Fitting a minibinder to a DUF6503 family protein

A site built mostly from beta strands, with oily and aromatic side chains lying among charged ones, poses a chemical problem: a binder has to displace water from it while compensating the polar groups it covers. Here the site belongs to a DUF6503 family protein from Bacteroidota, and the binder is a 68-residue design with two helices and a short strand between them.

The target sequence: MMQKLLDPGLNYEYLGEASFNEREYHTIKITFNQIGDKPTDIYQIYLNKETLLVDRFLFTVADKGVMDTPLLMEIKYEEIEGKLIPSHRRYKKSSWDANVIDAPWIEVKWSDIRFNNDLTIEDLEKSQ

The starting binder: MKISPRMRRILRALRRALEQARRSFPGFRPKRSGSGDSDDADFYDRFYGRFFRRVAERLAVFLAALDR

Modelled complex:
């Protein structure tokens, strides 16, 4: 094959609908074109049909050798100053059906979230 | 290549969701807590900074190509 279809560097596969905790999702698998022998990451995205946010996804961490079983990330959003911020996230090992192992979640919570409304794009690039 | 109108709507919704993740970048670094806070900068950059931004950009190009 001389060229990938559309040559985007990414592959999208719709896996259908899924239900978790009485919420309905579109499920989209995203993979990358492999170059050489390095494994590439696999993402399985759950798009919430009601909120239209990604609040769950399965992922591998290829550069750390986490490929045989994915991790499930769960995300809670908080509205702050008109923006939806993923202020609470948690993850742990899971199957590709999003069945998590019996272990504590690894959690991250952001607090004291602020935006400077007077900043320019250049100012924001400097602070990062 | 043409895709169904339904699939086009789903991919547009996914693009918007990923763009929202990109825009969630705060102006100052938030205070972090929890068992995973040491890895958070890597996860944030990997998923909300560079990866999801790239996927949204690629979806925009892909969807624009379908209109031609």
């Amino acid at each position: 094959m001389m060229q990938k279809l559309l040559d985007p560097g990414l592959n999208y596969e719709y896996l259908g609908e899924a239900s978790f905790n009485e919420r309905e999702y579109h499920t989209i698998k995203i993979t990358f074109n492999q170059i050489g022998d390095k494994p590439t990451d696999i993402y399985q995205i759950y798009l919430n049909k009601e909120t239209l946010l990604v609040d769950r996804f399965l992922f591998t961490v290829a550069d750390k050798g986490v490929m045989d079983t994915p991790l499930l990330m769960e995300i809670k959003y908080e509205e702050i100053e008109g923006k939806l911020i993923p202020s609470h996230r948690r993850y742990k090992k899971s199957s590709w059906d999003a069945n998590v192992i019996d272990a504590p979640w690894i959690e991250v919570k952001w607090s004291d979230i602020r935006f400077n409304n007077d900043l320019t794009i250049e100012d924001l690039e400097k602070s990062q | 290549m043409k895709i169904s109108p339904r699939m086009r709507r789903i991919l547009r919704a996914l693009r918007r969701a990923l763009e929202q993740a990109r825009r969630s970048f705060p102006g100052f670094r938030p205070k972090r807590s929890g068992s995973g806070d040491s890895d958070d900068a890597d996860f944030y950059d990997r998923f909300y900074g560079r990866f999801f931004r790239r996927v949204a950009e690629r979806l925009a190009v892909f969807l624009a190509a379908l209109d031609r």

All structures and binding outcomes here come from computation, not lab measurement. Each candidate adds mutations to the running best binder, initially the starting design.

Is binding preserved with F51M and L59E? No, it is predicted to fall sharply. In the starting binder's second helix, F51 rests on target Y43 and L59 on target Y12. The candidate cannot be placed reliably, so losing a ring and adding a charge at these contacts are only plausible causes.

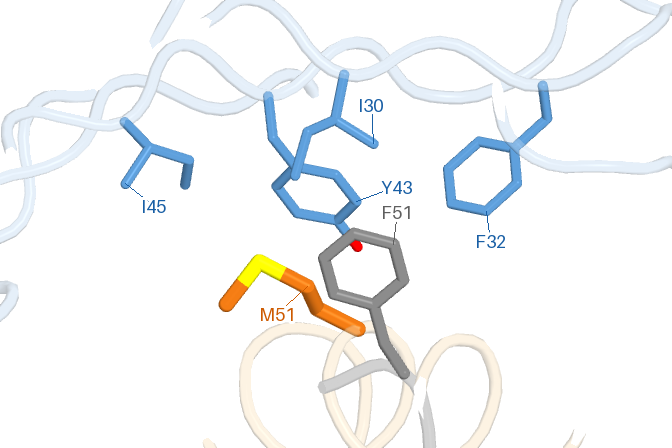
F51M near target I30, F32, Y43 and I45, with the old side chain gray, the new one orange and target residues blue. Throughout, dashed lines are the polar contacts of just the one model drawn; only those that persist from model to model count as bonds in the text.

Will M7Q and I10K let the binder engage the target more strongly? No, far less strongly, by prediction. In the first helix, M7 meets target Y14, and I10 meets target Y14, H26 and I28. No dependable pose emerges, but polar replacements probably suit this largely nonpolar patch poorly.

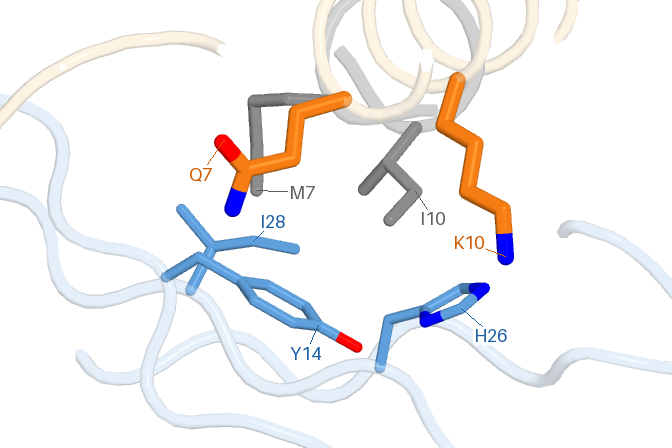
M7Q and I10K laid onto the earlier pose, beside target Y14, H26 and I28.

Is the candidate with F51W and L59Q predicted to be the better binder? No, much worse. Its placement is uncertain, leaving the fate of the contacts with target Y43 and Y12 unknown. Tryptophan may be too bulky, or glutamine too polar.

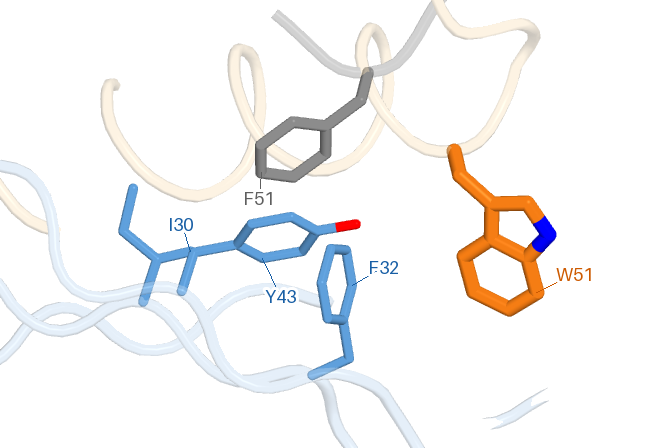
F51W laid onto the earlier pose, beside target I30, F32 and Y43.

Are G27A and R32K expected to enhance or reduce affinity? They are expected to enhance it, and both join the running best. Lysine in the binder's strand lies against target W110, as arginine did, while position 27 only grazes the target either way. Alanine may steady the end of the first helix, where binder P26 moves from target F115 to W110.

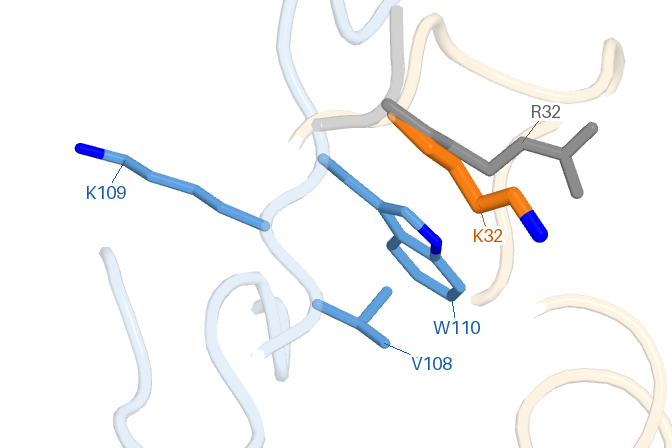
R32K beside target V108, K109 and W110.

What is the verdict on F52Y and R58V? Strongly detrimental, in the prediction. In the second helix, F52 has no steady partner in the running best, but R58 hydrogen-bonds to the backbone of target P8 and lies along target L10 and F32. Valine's side chain cannot make that bond, though without a reliable pose the cause stays open.

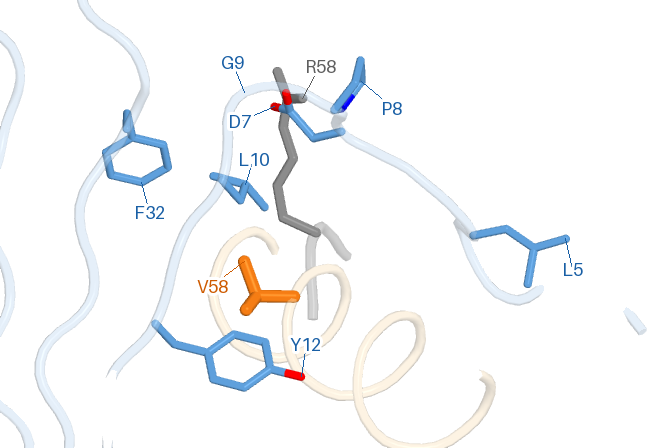
R58V near target P8, L10, Y12 and F32.

Does binding hold up with P30A, K31R and R68T? No, predicted binding is reduced. Alanine keeps the loop's contacts with target W110 and I113, and position 68 remains unengaged. R31 retains the backbone bond to target S111 but loses lysine's salt bridge to target D112. That loss could matter, as could giving up proline's rigidity.

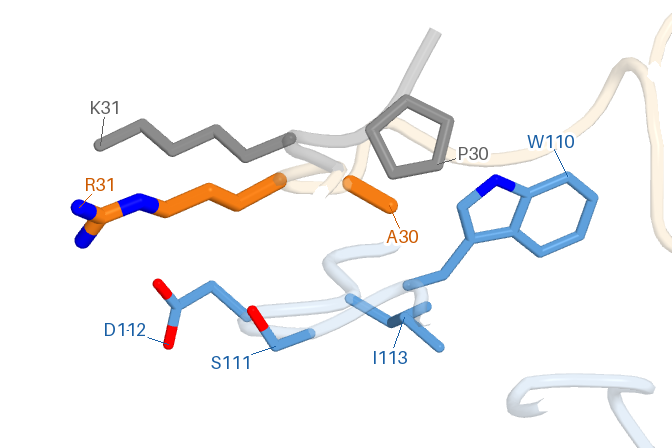
P30A and K31R beside target W110, S111, D112 and I113.

Will F47N and Y48F strengthen the binder's grip? No, the modelled grip is about the same, and neither is kept. In the second helix, N47 gives up packing against target D41, Y43 and F59. F48 loses target F57 but still meets target M73, I75, P86 and R89. The contacts do not explain why these losses cost so little.

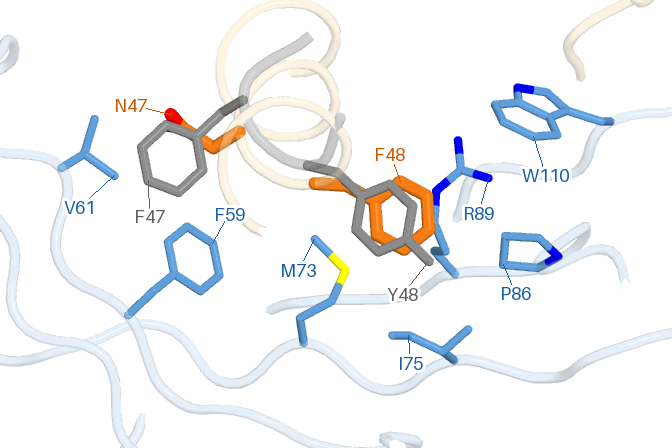
F47N and Y48F among target F59, V61, M73, I75, P86 and R89.

Do F28A and S35T make a better predicted binder? Yes, and both loop mutations carry forward. A28 sheds the ring's contacts with target L119, L124 and S127, while T35 keeps serine's hydrogen bonds to target E107. Elsewhere, binder R54 gains a salt bridge to target D41 and a hydrogen bond to target Y43, so the benefit may be indirect.

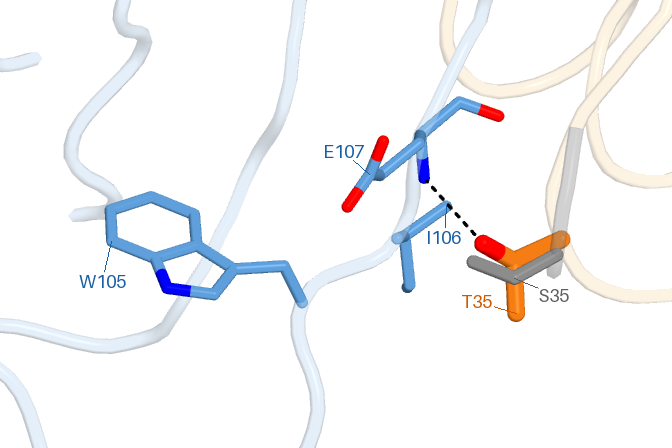
S35T beside target W105, I106 and E107.

Should L14E and A21R raise or lower affinity? They are expected to lower it greatly. In the first helix, L14 sits on target I45, and A21 just reaches target Y77 and P86. The candidate has no trustworthy pose, perhaps because burying charges against these uncharged groups is costly.

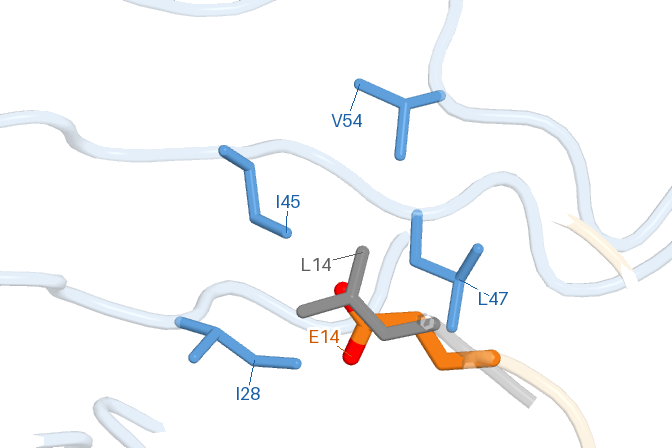
L14E near target I28, I45, L47 and V54.

How do R58I and V61F fare? They are computed to be detrimental. In the second helix, I58 still touches target P8, L10 and F32, but F61 loses valine's contact with target L6. Binder R54 also loses its salt bridge to target D41. Extra hydrophobic bulk apparently does not ensure a better fit.

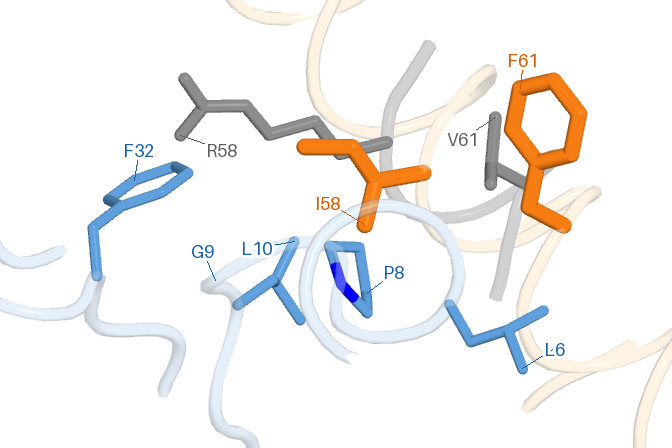
R58I and V61F near target L6, P8, L10 and F32.

Is binding maintained with K31E and R54E? No, it is predicted to weaken, and the pose shifts. E31 loses the backbone bond to target S111 and puts a negative charge near target D112. E54 forfeits arginine's contacts with target F32, Y43 and D41. Both mutations turn a positive neighbor of an aspartate negative, making repulsion a likely cause.

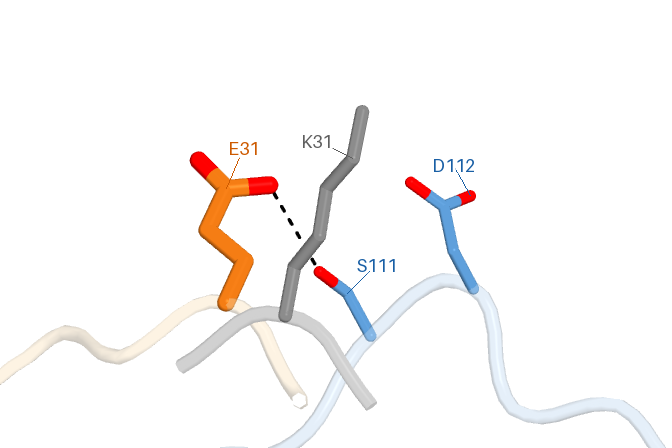
K31E beside target S111 and D112.

Will A21L and R29L make the binder hold on more tightly? No, about as tightly in the prediction, so the running best stands. L21 reaches target I75, Y77 and P86, where alanine made little contact, while loop position 29 stays marginal. The pose shifts, however, and binder M7 and L11 leave target Y12, possibly cancelling the gain.

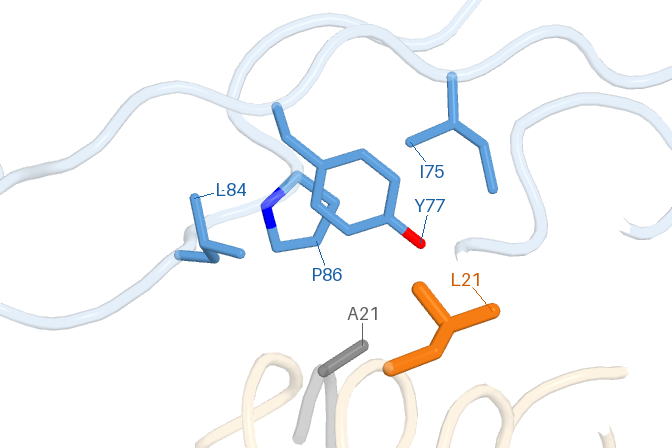
A21L among target I75, Y77, L84 and P86.

Is the candidate with M1L, Y44W and F51L predicted to bind better? No, worse. Position 1 has no steady partner either way, and L51 keeps contact with target Y43, I45 and F57. W44 loses tyrosine's packing against target Y91 and I106 as the pose shifts. The larger ring at 44 or the smaller side chain at 51 could be responsible.

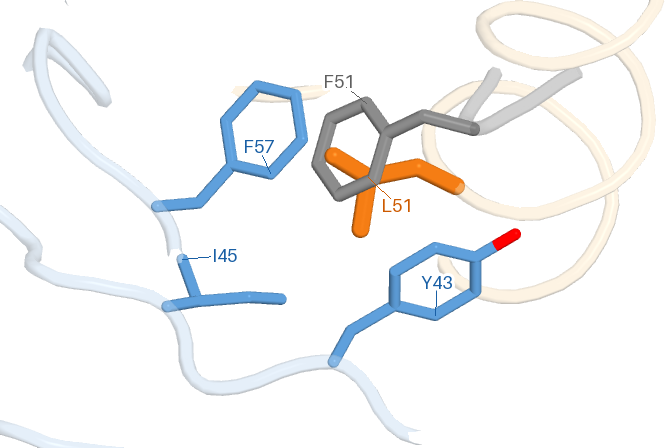
F51L beside target Y43, I45 and F57.

Are K31R and A41I expected to help or hurt affinity? To help, and both enter the running best. R31 preserves lysine's contacts with target S111 and D112, while I41, in the second helix, settles against target V108, which alanine only brushed. That packing is a plausible source of the gain, although neither mutation is tested alone. K31R also appears in an earlier losing candidate, a reminder to judge mutations with their companions.

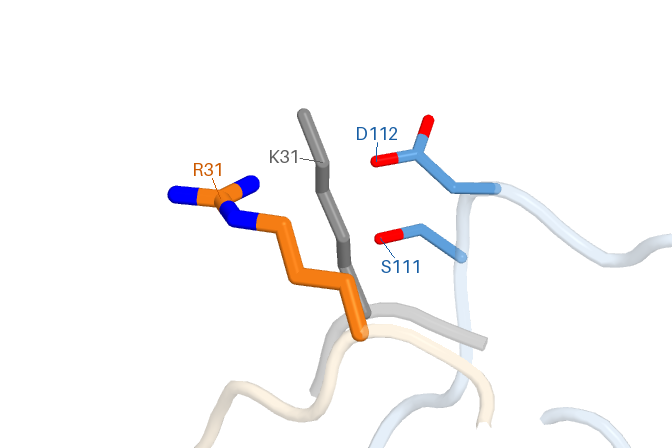
K31R beside target S111 and D112.

What is the verdict on S24L, P26R and Y44M? Beneficial, by prediction, and all are kept. L24 trades a hydrogen bond to the backbone of target L84 for packing against target K83 and I85. R26 gives up proline's contacts with target W110 and I113. M44 retains target Y91 and I106 and adds target M73, R89, R90, E107 and V108, suggesting that a flexible chain fits here better than a ring.

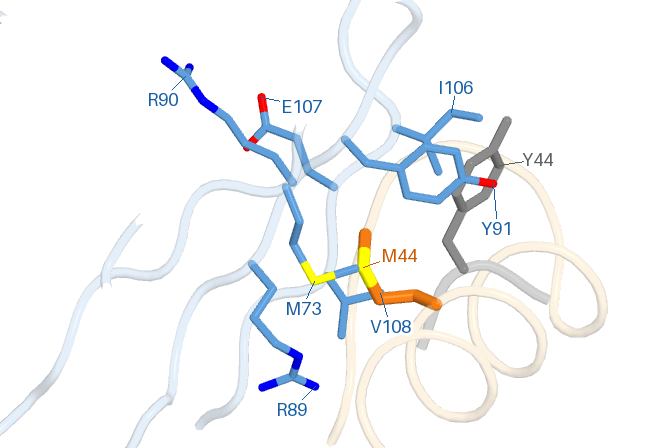
Y44M among target M73, R89, Y91, I106 and V108.

Is binding preserved with I3L, L11Q and K32I? No, computed binding drops steeply. In the running best, I3 and L11 both touch target Y12, and K32 lies on target W110. Polar glutamine may disrupt the cluster around that tyrosine, but the candidate's placement is too uncertain to tell.

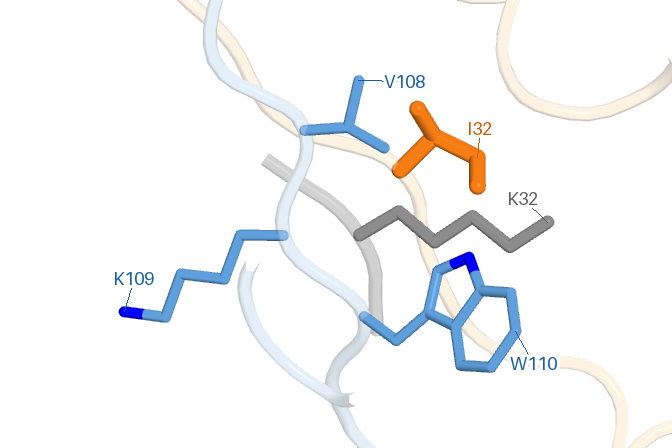
K32I beside target V108, K109 and W110.

Will L14F and F51V let the binder engage more strongly? No, predicted engagement is far weaker. F14 extends beyond target I45 to H26, T27, I28 and L47, whereas V51 keeps target Y43 but loses I45, V54 and F57. The binder shifts, and its I3, M7 and I10 lose contacts. Enlarging a side chain on one helix while shrinking one on the other may unseat the pair.

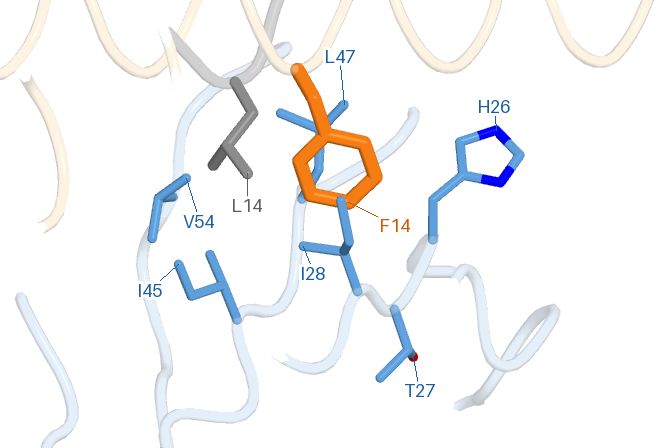
L14F among target H26, I28, I45 and L47.

Do S33D and F47M give the better predicted binder? Yes, and this becomes the running best. D33 keeps the strand's backbone bond to target K109. M47 holds target F59 and V61 while releasing target Y91, and binder F43 gains target V61 and L71. Methionine may leave that nearby ring room to settle.

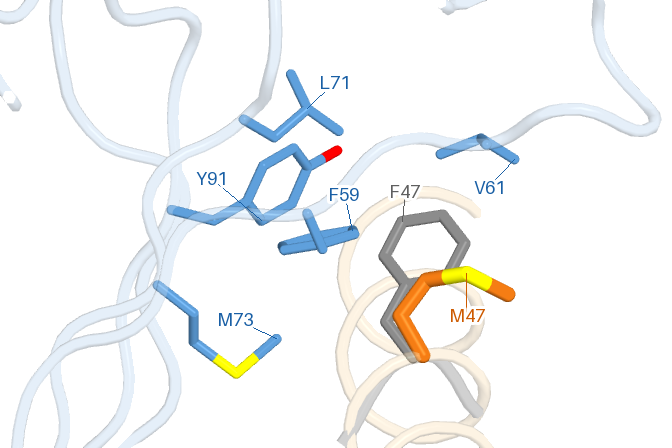
F47M near target F59, V61, L71 and Y91.

Are R6Q and Q20R expected to enhance or reduce affinity? They are expected to do neither, and are not kept. In the first helix, Q6 loses the salt bridge to target E17, and R20 loses a glancing contact with target L84. Both interactions may contribute little, as is common where water competes for polar groups.

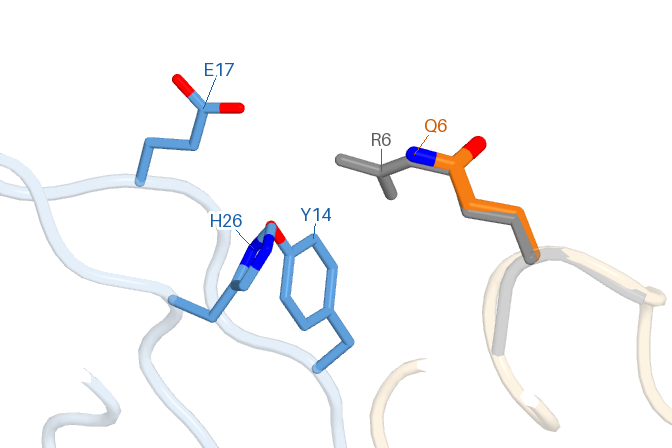
R6Q near target Y14, E17 and H26.

The best design overall carries S24L, P26R, G27A, F28A, K31R, R32K, S33D, S35T, A41I, Y44M and F47M. It is predicted to bind far better than the start, with a confidently modelled interface.

Its sequence: MKISPRMRRILRALRRALEQARRLFRAARPRKDGTGDSDDIDFMDRMYGRFFRRVAERLAVFLAALDR

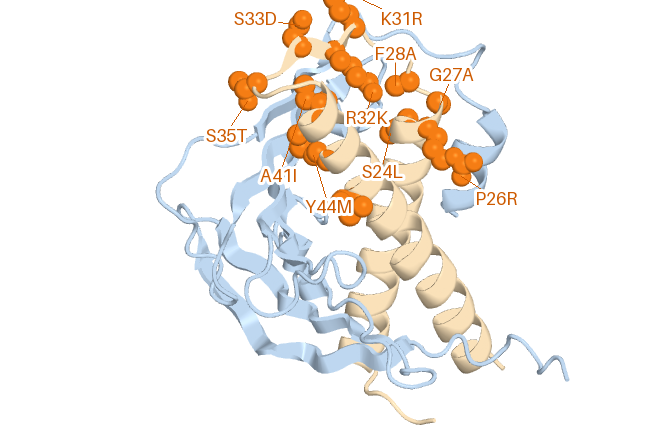
The final complex, with the target pale blue, the binder pale orange and side chains that differ from the start as orange spheres.

What does this target want from a binder? The predictions favor closely fitted nonpolar side chains along both helices. On and just before the first, binder I3, M7, I10, L11 and L14 cover target Y12, Y14, I28 and I45, while binder L24 reaches target I85. On the second, they favor isoleucine at 41, flexible methionines at 44 and 47, an aromatic ring at 48 and phenylalanine at 51. Every candidate replacing F51 does worse, although mutations always come in groups, so individual preferences remain inferences.

The predictions also favor backbone pairing from binder positions 31, 33 and 35 to target S111, K109 and E107. Positive side chains at 31 and 54 complement target D112 and D41, and arginine is preferred at 58, beside target P8, L10 and F32. They argue against acids facing those aspartates, polar or charged groups in the first helix's oily face, and larger rings at 14, 44 or 51.